# Mutating a nanobody against the ribosomal processing cysteine protease Prp

Target, Prp: MVEITYREIRNGFELKAEGHCRYAEKGKDIACAGVSTLIVALAKTLEENENKLKIPALIIVEDGYALICAYPKKRYYKEIASAFETVKQGVSWLSEEFEKNVKKLF

Starting nanobody, numbered sequentially: QVQLQESGGGLVQAGGSLRLSCAASGRISSNFLMGWFRQAPGKEREFVTAIFRRFGTTNYADSVKGRFTISRDNAKNTAYLQMNSLKPEDTAVYYCAGNDIDRGYYEEDIAYWGQGTQVTVSS

The predicted pose of the binder on its target:
Amino acid sequence: MVEITYREIRNGFELKAEGHCRYAEKGKDIACAGVSTLIVALAKTLEENENKLKIPALIIVEDGYALICAYPKKRYYKEIASAFETVKQGVSWLSEEFEKNVKKLF
Amino acid sequence: QVQLQESGGGLVQAGGSLRLSCAASGRISSNFLMGWFRQAPGKEREFVTAIFRRFGTTNYADSVKGRFTISRDNAKNTAYLQMNSLKPEDTAVYYCAGNDIDRGYYEEDIAYWGQGTQVTVSS
């Protein structure tokens, strides 16, 4: 099972994914692939918008652990928040469709 | 309680190199993030670089990418900053900073600060 947390931290946003995807049953690989795709898409979006952040986004993507933290500049706060909101909606959908594999903790 | 001690600052000519060290004493978890901020005279303190203890993942400010390299020695709870191709604008007090990664790494989130070490780059 992959557990996803999201929170607003002071001056920014944090998305975290923890869990094991390697022993997913056939057909369950789709859920882990979906989570991984959402995380990579967010990471790439933040990298391409680095000039809108106070510091470069903290991006960790490892087996069984992912963390993305972003600290947007004030004028870009809503734009960066929308990128995270898009990913949160994707996670919410995956947690409903694959409830045994993806757990939303936000 | 975590205490951070920087060393390695000094005076160097433009184009030169310096290596900073930051040793952490006390208990630190695998989720500890260590790095440097710097403050030039009359300017706000700014992020320079950080390294995540658990995976060795690094983050660099654009102004230092390609010139500075952060590394770690987990056995000694120490981070190293190799600074190459130094420029006069790199002149600043360099502060080691440490935090649990779940608290973030923006200046206002930092729980542990070193006392700072002066780096001066002459033209």

Every structure and binding effect described here is a computed prediction, not a measurement.

## Trial 1

Binder N59, in CDR2, rests against target P56 and hydrogen-bonds to its backbone. What does N59F do?

It is predicted to be helpful, and the variant becomes the template, the design on which further mutations are made. F59 lies against target L58, I59 and I60, although binder I101 leaves L58. Covering this nonpolar strand probably outweighs the lost hydrogen bond.

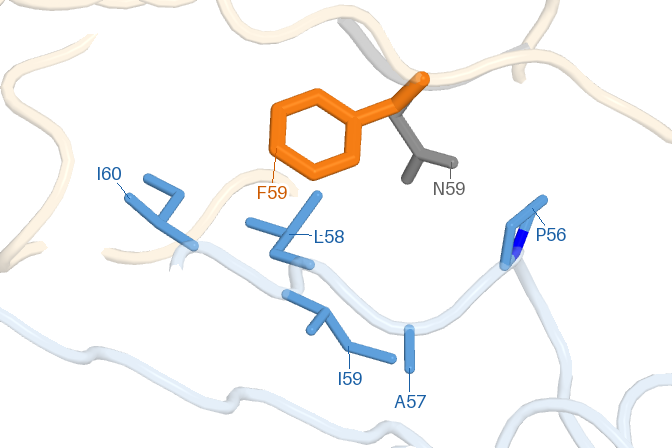
N59F, with the old side chain gray, the new one orange, and target P56 through I60 blue. These views use one predicted model apiece and draw its polar contacts as dashes; the discussion ignores those that don't recur across predictions.

## Trial 2

Binder F59 covers target L58, I59 and I60. How does F59Y fare?

The added hydroxyl is predicted to be very harmful, so F59 stays. Y59 hydrogen-bonds to the backbone of target I59 but loses I60, suggesting that satisfying the hydroxyl compromises the ring's packing.

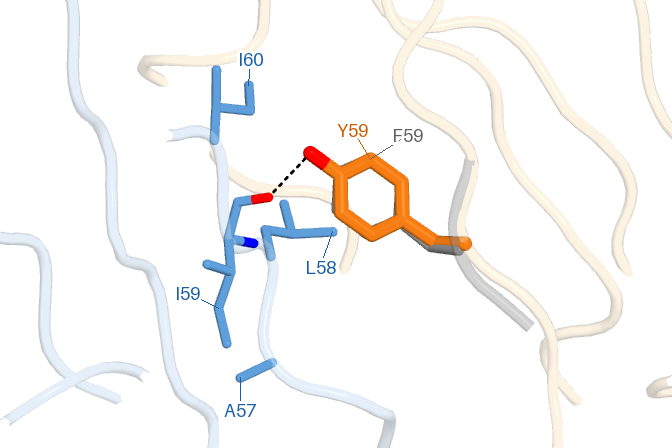
F59Y beside target A57, L58, I59 and I60.

## Trial 3

Binder F52 and F55 share target I60, with F55 also reaching E62 and Y65. Binder Y105 makes a backbone hydrogen bond to target Y71. What follows from F52G, F55N and Y105L?

Together they are predicted to be very harmful and are dropped. No reliable binding arrangement emerges, possibly because so much aromatic surface is gone.

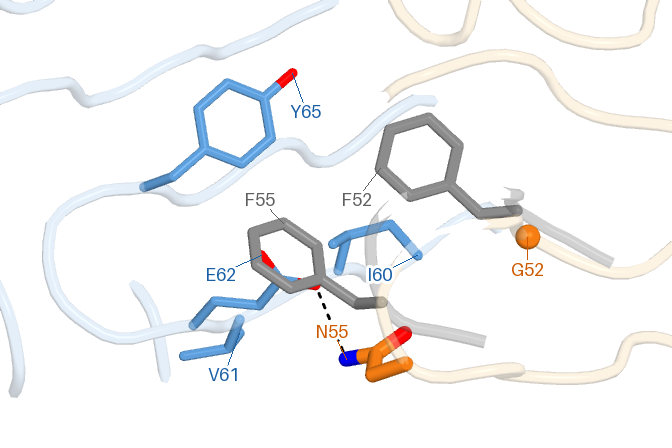
F55N and F52G near target I60, E62 and Y65.

## Trial 4

Binder S30 has no lasting contact, F59 covers target L58 through I60, and binder Y106 leans on target K54 and Y71. What about S30D, F59W and Y106Q?

The set is predicted to be helpful, and all three enter the template. W59 packs against target L58 and I60 and hydrogen-bonds to the A57 backbone. Binder Q106 keeps target Y71 and hydrogen-bonds to K54 and the R10 backbone, while binder D30 remains unengaged. The new bonds may contribute, but no mutation can be credited individually.

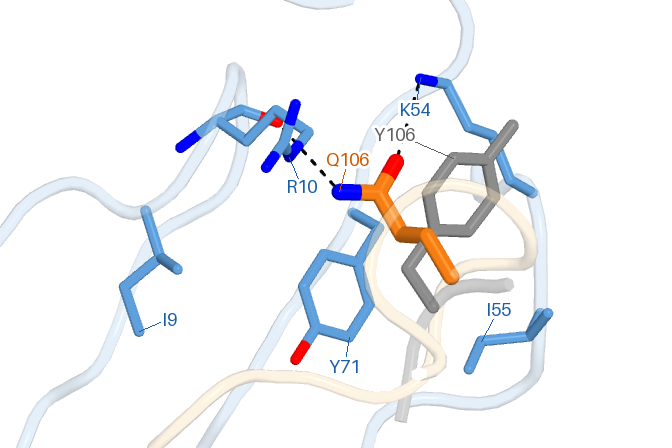
Y106Q among target R10, K54, I55 and Y71.

## Trial 5

Binder L33 grazes target L58, binder F55 meets target I60, E62 and Y65, and binder W59 engages target A57, L58 and I60. How do L33Y, F55S and W59Y compare?

They are predicted to be severely harmful, leaving the template unchanged. The complex cannot be modelled with confidence. Tyrosine at 59 is a suspect, given trial 2.

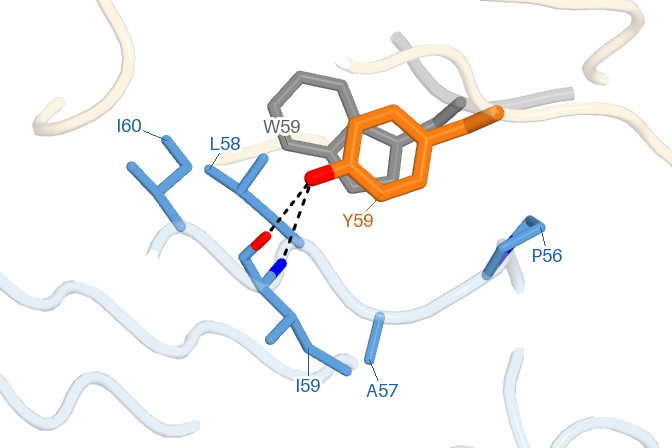
W59Y alongside target P56 through I60.

## Trial 6

Binder W59 engages target A57, L58 and I60, binder G104 brushes target Y71, and binder Q106 contacts target R10, K54 and Y71. What do W59N, G104S and Q106Y do?

This combination is predicted to be very harmful and is discarded. S104 gains packing and a hydrogen bond with target Y71, but N59 keeps only the A57 bond, and Y106 packs without hydrogen bonding. The losses apparently outweigh the gain.

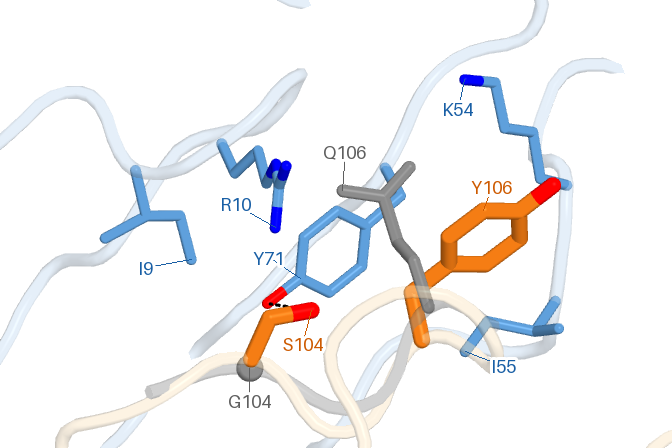
Q106Y and G104S near target R10, K54 and Y71.

## Trial 7

Binder D102, in CDR3, makes a backbone hydrogen bond to target R7 and a salt bridge with K16, but sits near the similarly charged E14. What is the effect of D102Y?

The mutation is predicted to be helpful and joins the template. Y102 keeps the R7 bond, packs against target K16 and L67, and hydrogen-bonds to Y65. Added packing and relief from repulsion plausibly repay the lost salt bridge.

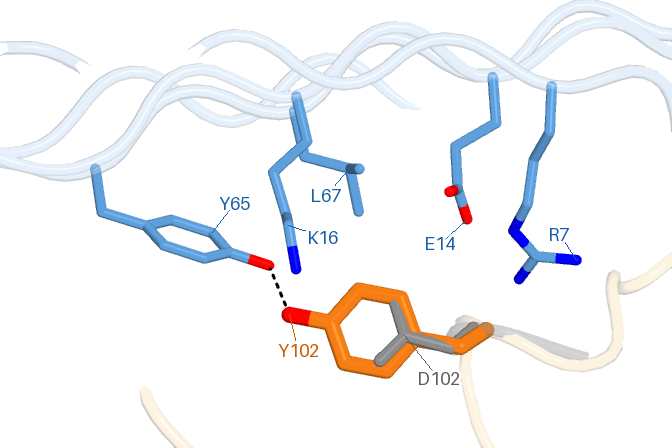
D102Y among target R7, E14, K16, Y65 and L67.

## Trial 8

Binder Y105 contacts target I55 and Y71, while binder E108 and D109 form salt bridges with target K54 and R10, respectively. What happens with Y105F, E108F and D109L?

The change is predicted to be very harmful and is not kept. The binder's placement becomes uncertain, perhaps because nonpolar side chains cannot pair with those positive charges.

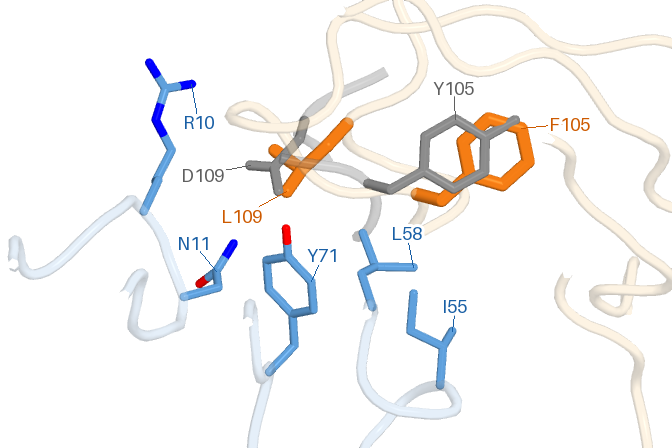
Y105F and D109L near target R10, I55 and Y71.

## Trial 9

Binder L33, in CDR1, only skims target L58. Does L33I matter?

It is predicted to be harmless but no real gain, so L33 stays. I33 skims L58 too, and such a marginal contact probably cannot distinguish these similar side chains.

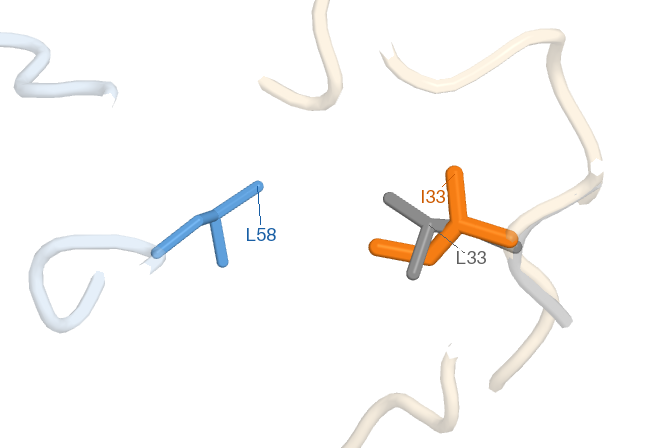
L33I beside target L58.

## Trial 10

Binder F52 touches target I60, binder F55 touches target I60, E62 and Y65, and binder I101 touches target L67. How do F52D, F55D and I101L fare?

Predicted to be severely harmful, they are set aside. No dependable complex results. Aspartates would seem ill suited to nonpolar I60 and acidic E62, though I101L may contribute.

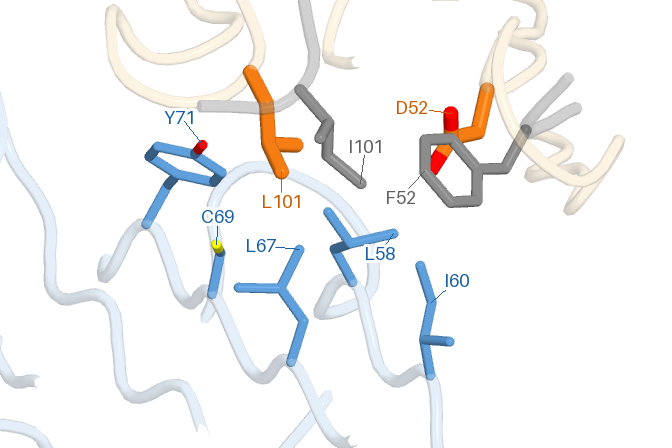
I101L and F52D near target L58, I60 and L67.

## Trial 11

Binder L33 grazes target L58, binder W59 covers target L58 and I60, and binder D109 pairs with target R10. What comes of L33Y, W59E and D109E?

The template stands, as these are predicted to be very harmful. The binding geometry is unresolved, but placing a charge against the nonpolar strand is a plausible cause.

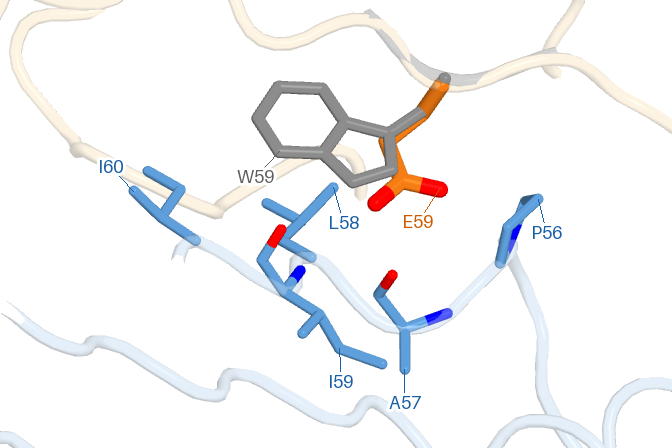
W59E overlaid on the template's pose, with target P56 through I60.

## Trial 12

Binder R103 brushes target I9 and R10, binder Y105 contacts target I55 and Y71, and binder D109 pairs with R10. What do R103G, Y105R and D109E bring?

They are predicted to be very harmful and are dropped. The binder shifts, G103 and R105 hold no steady contact, and E109 merely grazes R10. Binder Y102 also loses its bonds to target R7 and Y65, suggesting that CDR3 contacts depend on one another.

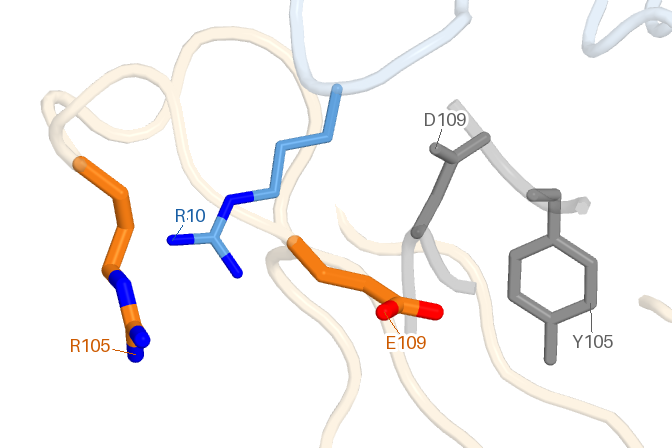
D109E and Y105R near target R10, with the old binder overlaid on the new pose.

## Trial 13

Binder F52 and F55 together cover target I60, E62 and Y65, while binder Y105 meets target I55 and Y71. What about F52K, F55Y and Y105L?

This set is predicted to be severely harmful and goes no further. Without a trustworthy structure the cause is unclear, though lysine beside nonpolar I60 could be costly.

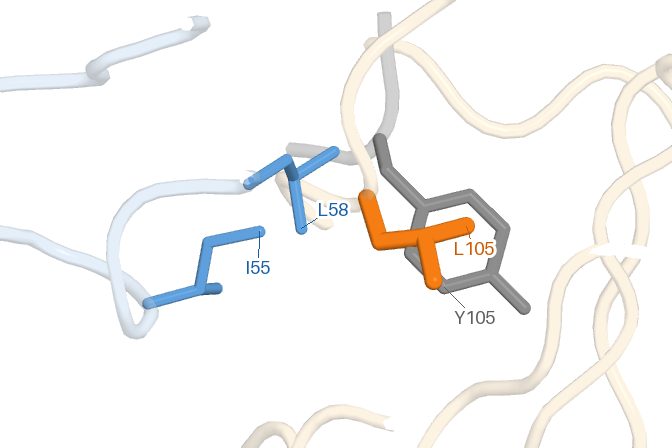
Y105L overlaid on the template's pose, with target I55 and L58.

## Trial 14

Binder F52 rests on target I60. What does F52L do alone?

Leucine is predicted to be very harmful, so F52 remains. The variant finds no convincing placement, which suggests that being nonpolar is not enough here and that the ring's size or flatness matters.

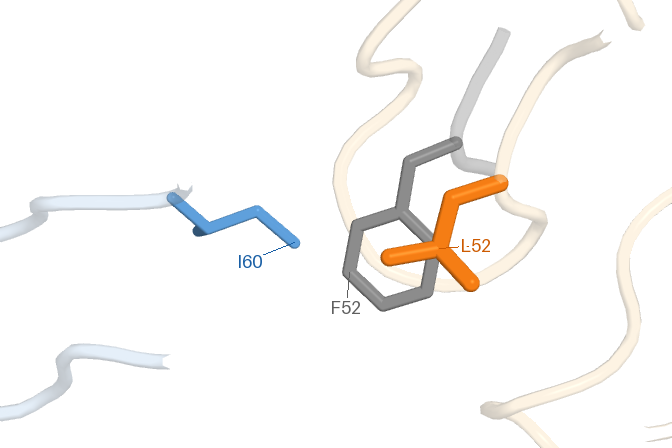
F52L beside target I60.

## Trial 15

At the same contact between binder F52 and target I60, how does F52M fare?

Methionine is also predicted to be very harmful and is not adopted. M52 still reaches I60, while binder Y105 loses its backbone bond to target Y71. These contacts do not readily explain so large an effect.

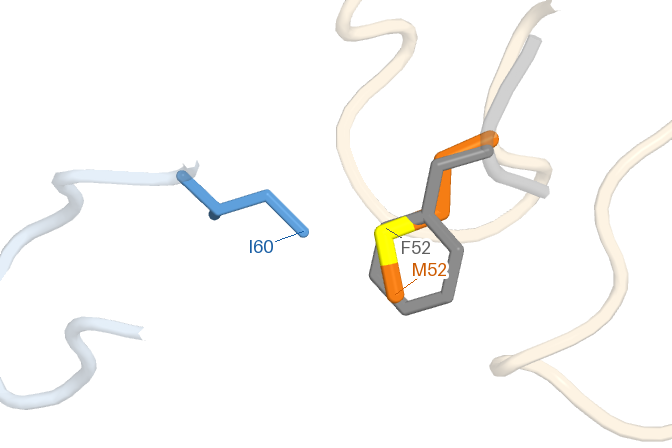
F52M beside target I60.

## Trial 16

Binder F52 touches target I60, binder Y102 contacts target R7, K16, Y65 and L67, and binder Q106 meets target K54 and Y71. What follows from F52H, Y102D and Q106F?

The trio is predicted to be very harmful, and the template holds. In a shifted pose, H52 keeps I60, D102 pairs with R7 but lies near target E14, and F106 only brushes target I55. Renewed repulsion and lost CDR3 contacts may both count.

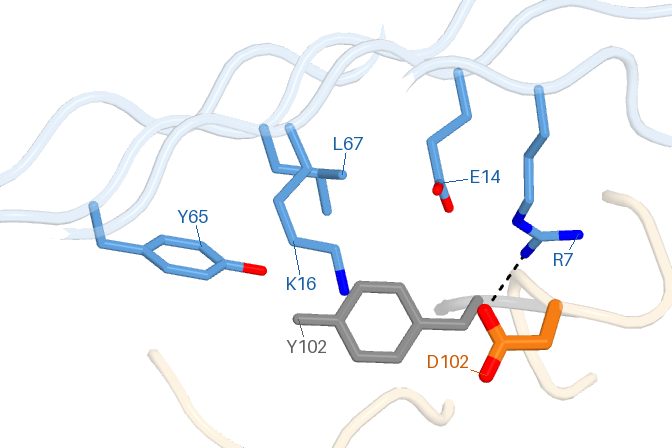
Y102D among target R7, E14, K16, Y65 and L67.

## Trial 17

Binder L33 skims target L58, binder F55 meets target I60, E62 and Y65, and binder Q106 contacts target K54 and Y71. What happens with L33Y, F55Y and Q106V?

They are predicted to be severely harmful and are discarded. Y33 is unengaged, Y55 keeps the same partners, and V106 packs against target I55 and Y71. Target K54 loses its bonds to binder positions 106 and 108, and binder W59 leaves I60. These losses may outweigh new hydrogen bonds from binder Y105 to the target backbone.

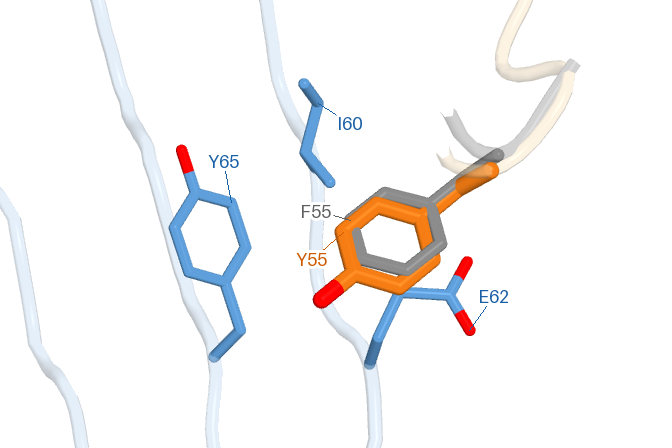
F55Y against target I60, E62 and Y65.

## Trial 18

Binder W59 covers target L58 and I60, binder Y102 contacts target R7, K16, Y65 and L67, and binder Q106 meets target K54 and Y71. What do W59N, Y102D and Q106Y do?

Restoring these starting residues is predicted to be very harmful, so the template stays. N59 bonds to the target backbone at P56 and A57, D102 regains its K16 salt bridge beside target E14, and Y106 lacks the K54 hydrogen bond. The polar contacts gained apparently cannot replace the lost packing.

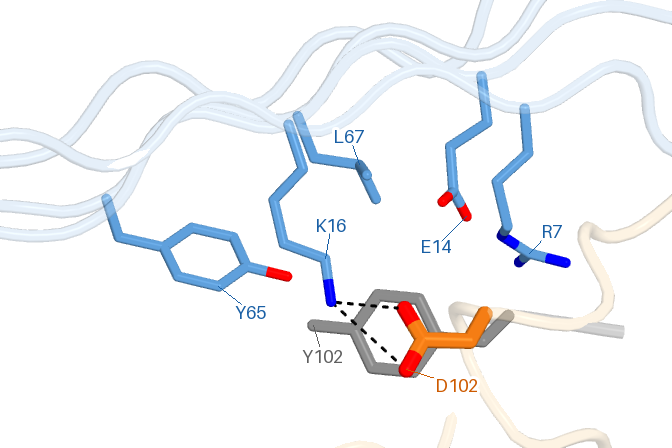
Y102D with target R7, E14, K16, Y65 and L67.

## What the predictions favor

The best design carries S30D, N59W, D102Y and Y106Q. It has a confidently modelled interface and is predicted to bind far better than the start.

Final nanobody: QVQLQESGGGLVQAGGSLRLSCAASGRISDNFLMGWFRQAPGKEREFVTAIFRRFGTTWYADSVKGRFTISRDNAKNTAYLQMNSLKPEDTAVYYCAGNDIYRGYQEEDIAYWGQGTQVTVSS

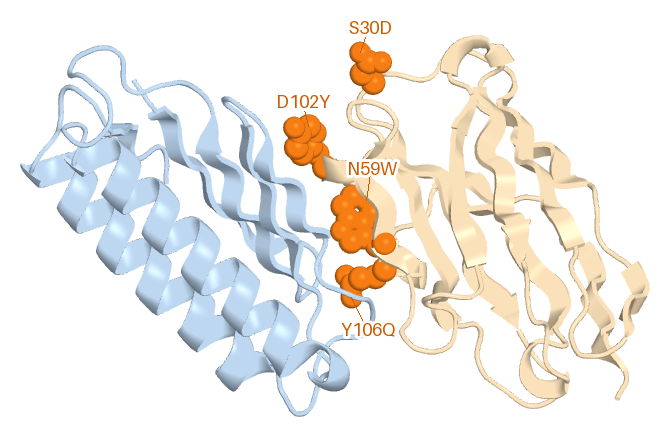
The final complex, with the target pale blue, the binder pale orange and side chains that differ from the start as orange spheres.

The predictions favor aromatic CDR2 side chains over target L58 and I60: phenylalanine at binder position 52, and phenylalanine or tryptophan at 59. Binder F55 adjoins them, though it is never mutated alone.

In CDR3, they favor tyrosine over aspartate at 102, where it reaches target K16, Y65 and L67 without repelling E14. Grouped mutations give less direct support to binder Y105 against target I55 and Y71, and to binder Q106, E108 and D109 as polar or acidic partners for target K54 and R10.

They argue against leucine or methionine at binder position 52 and tyrosine at 59. More tentatively, they disfavor placing charges on the target's nonpolar strand or removing the CDR3 acids that face its basic residues.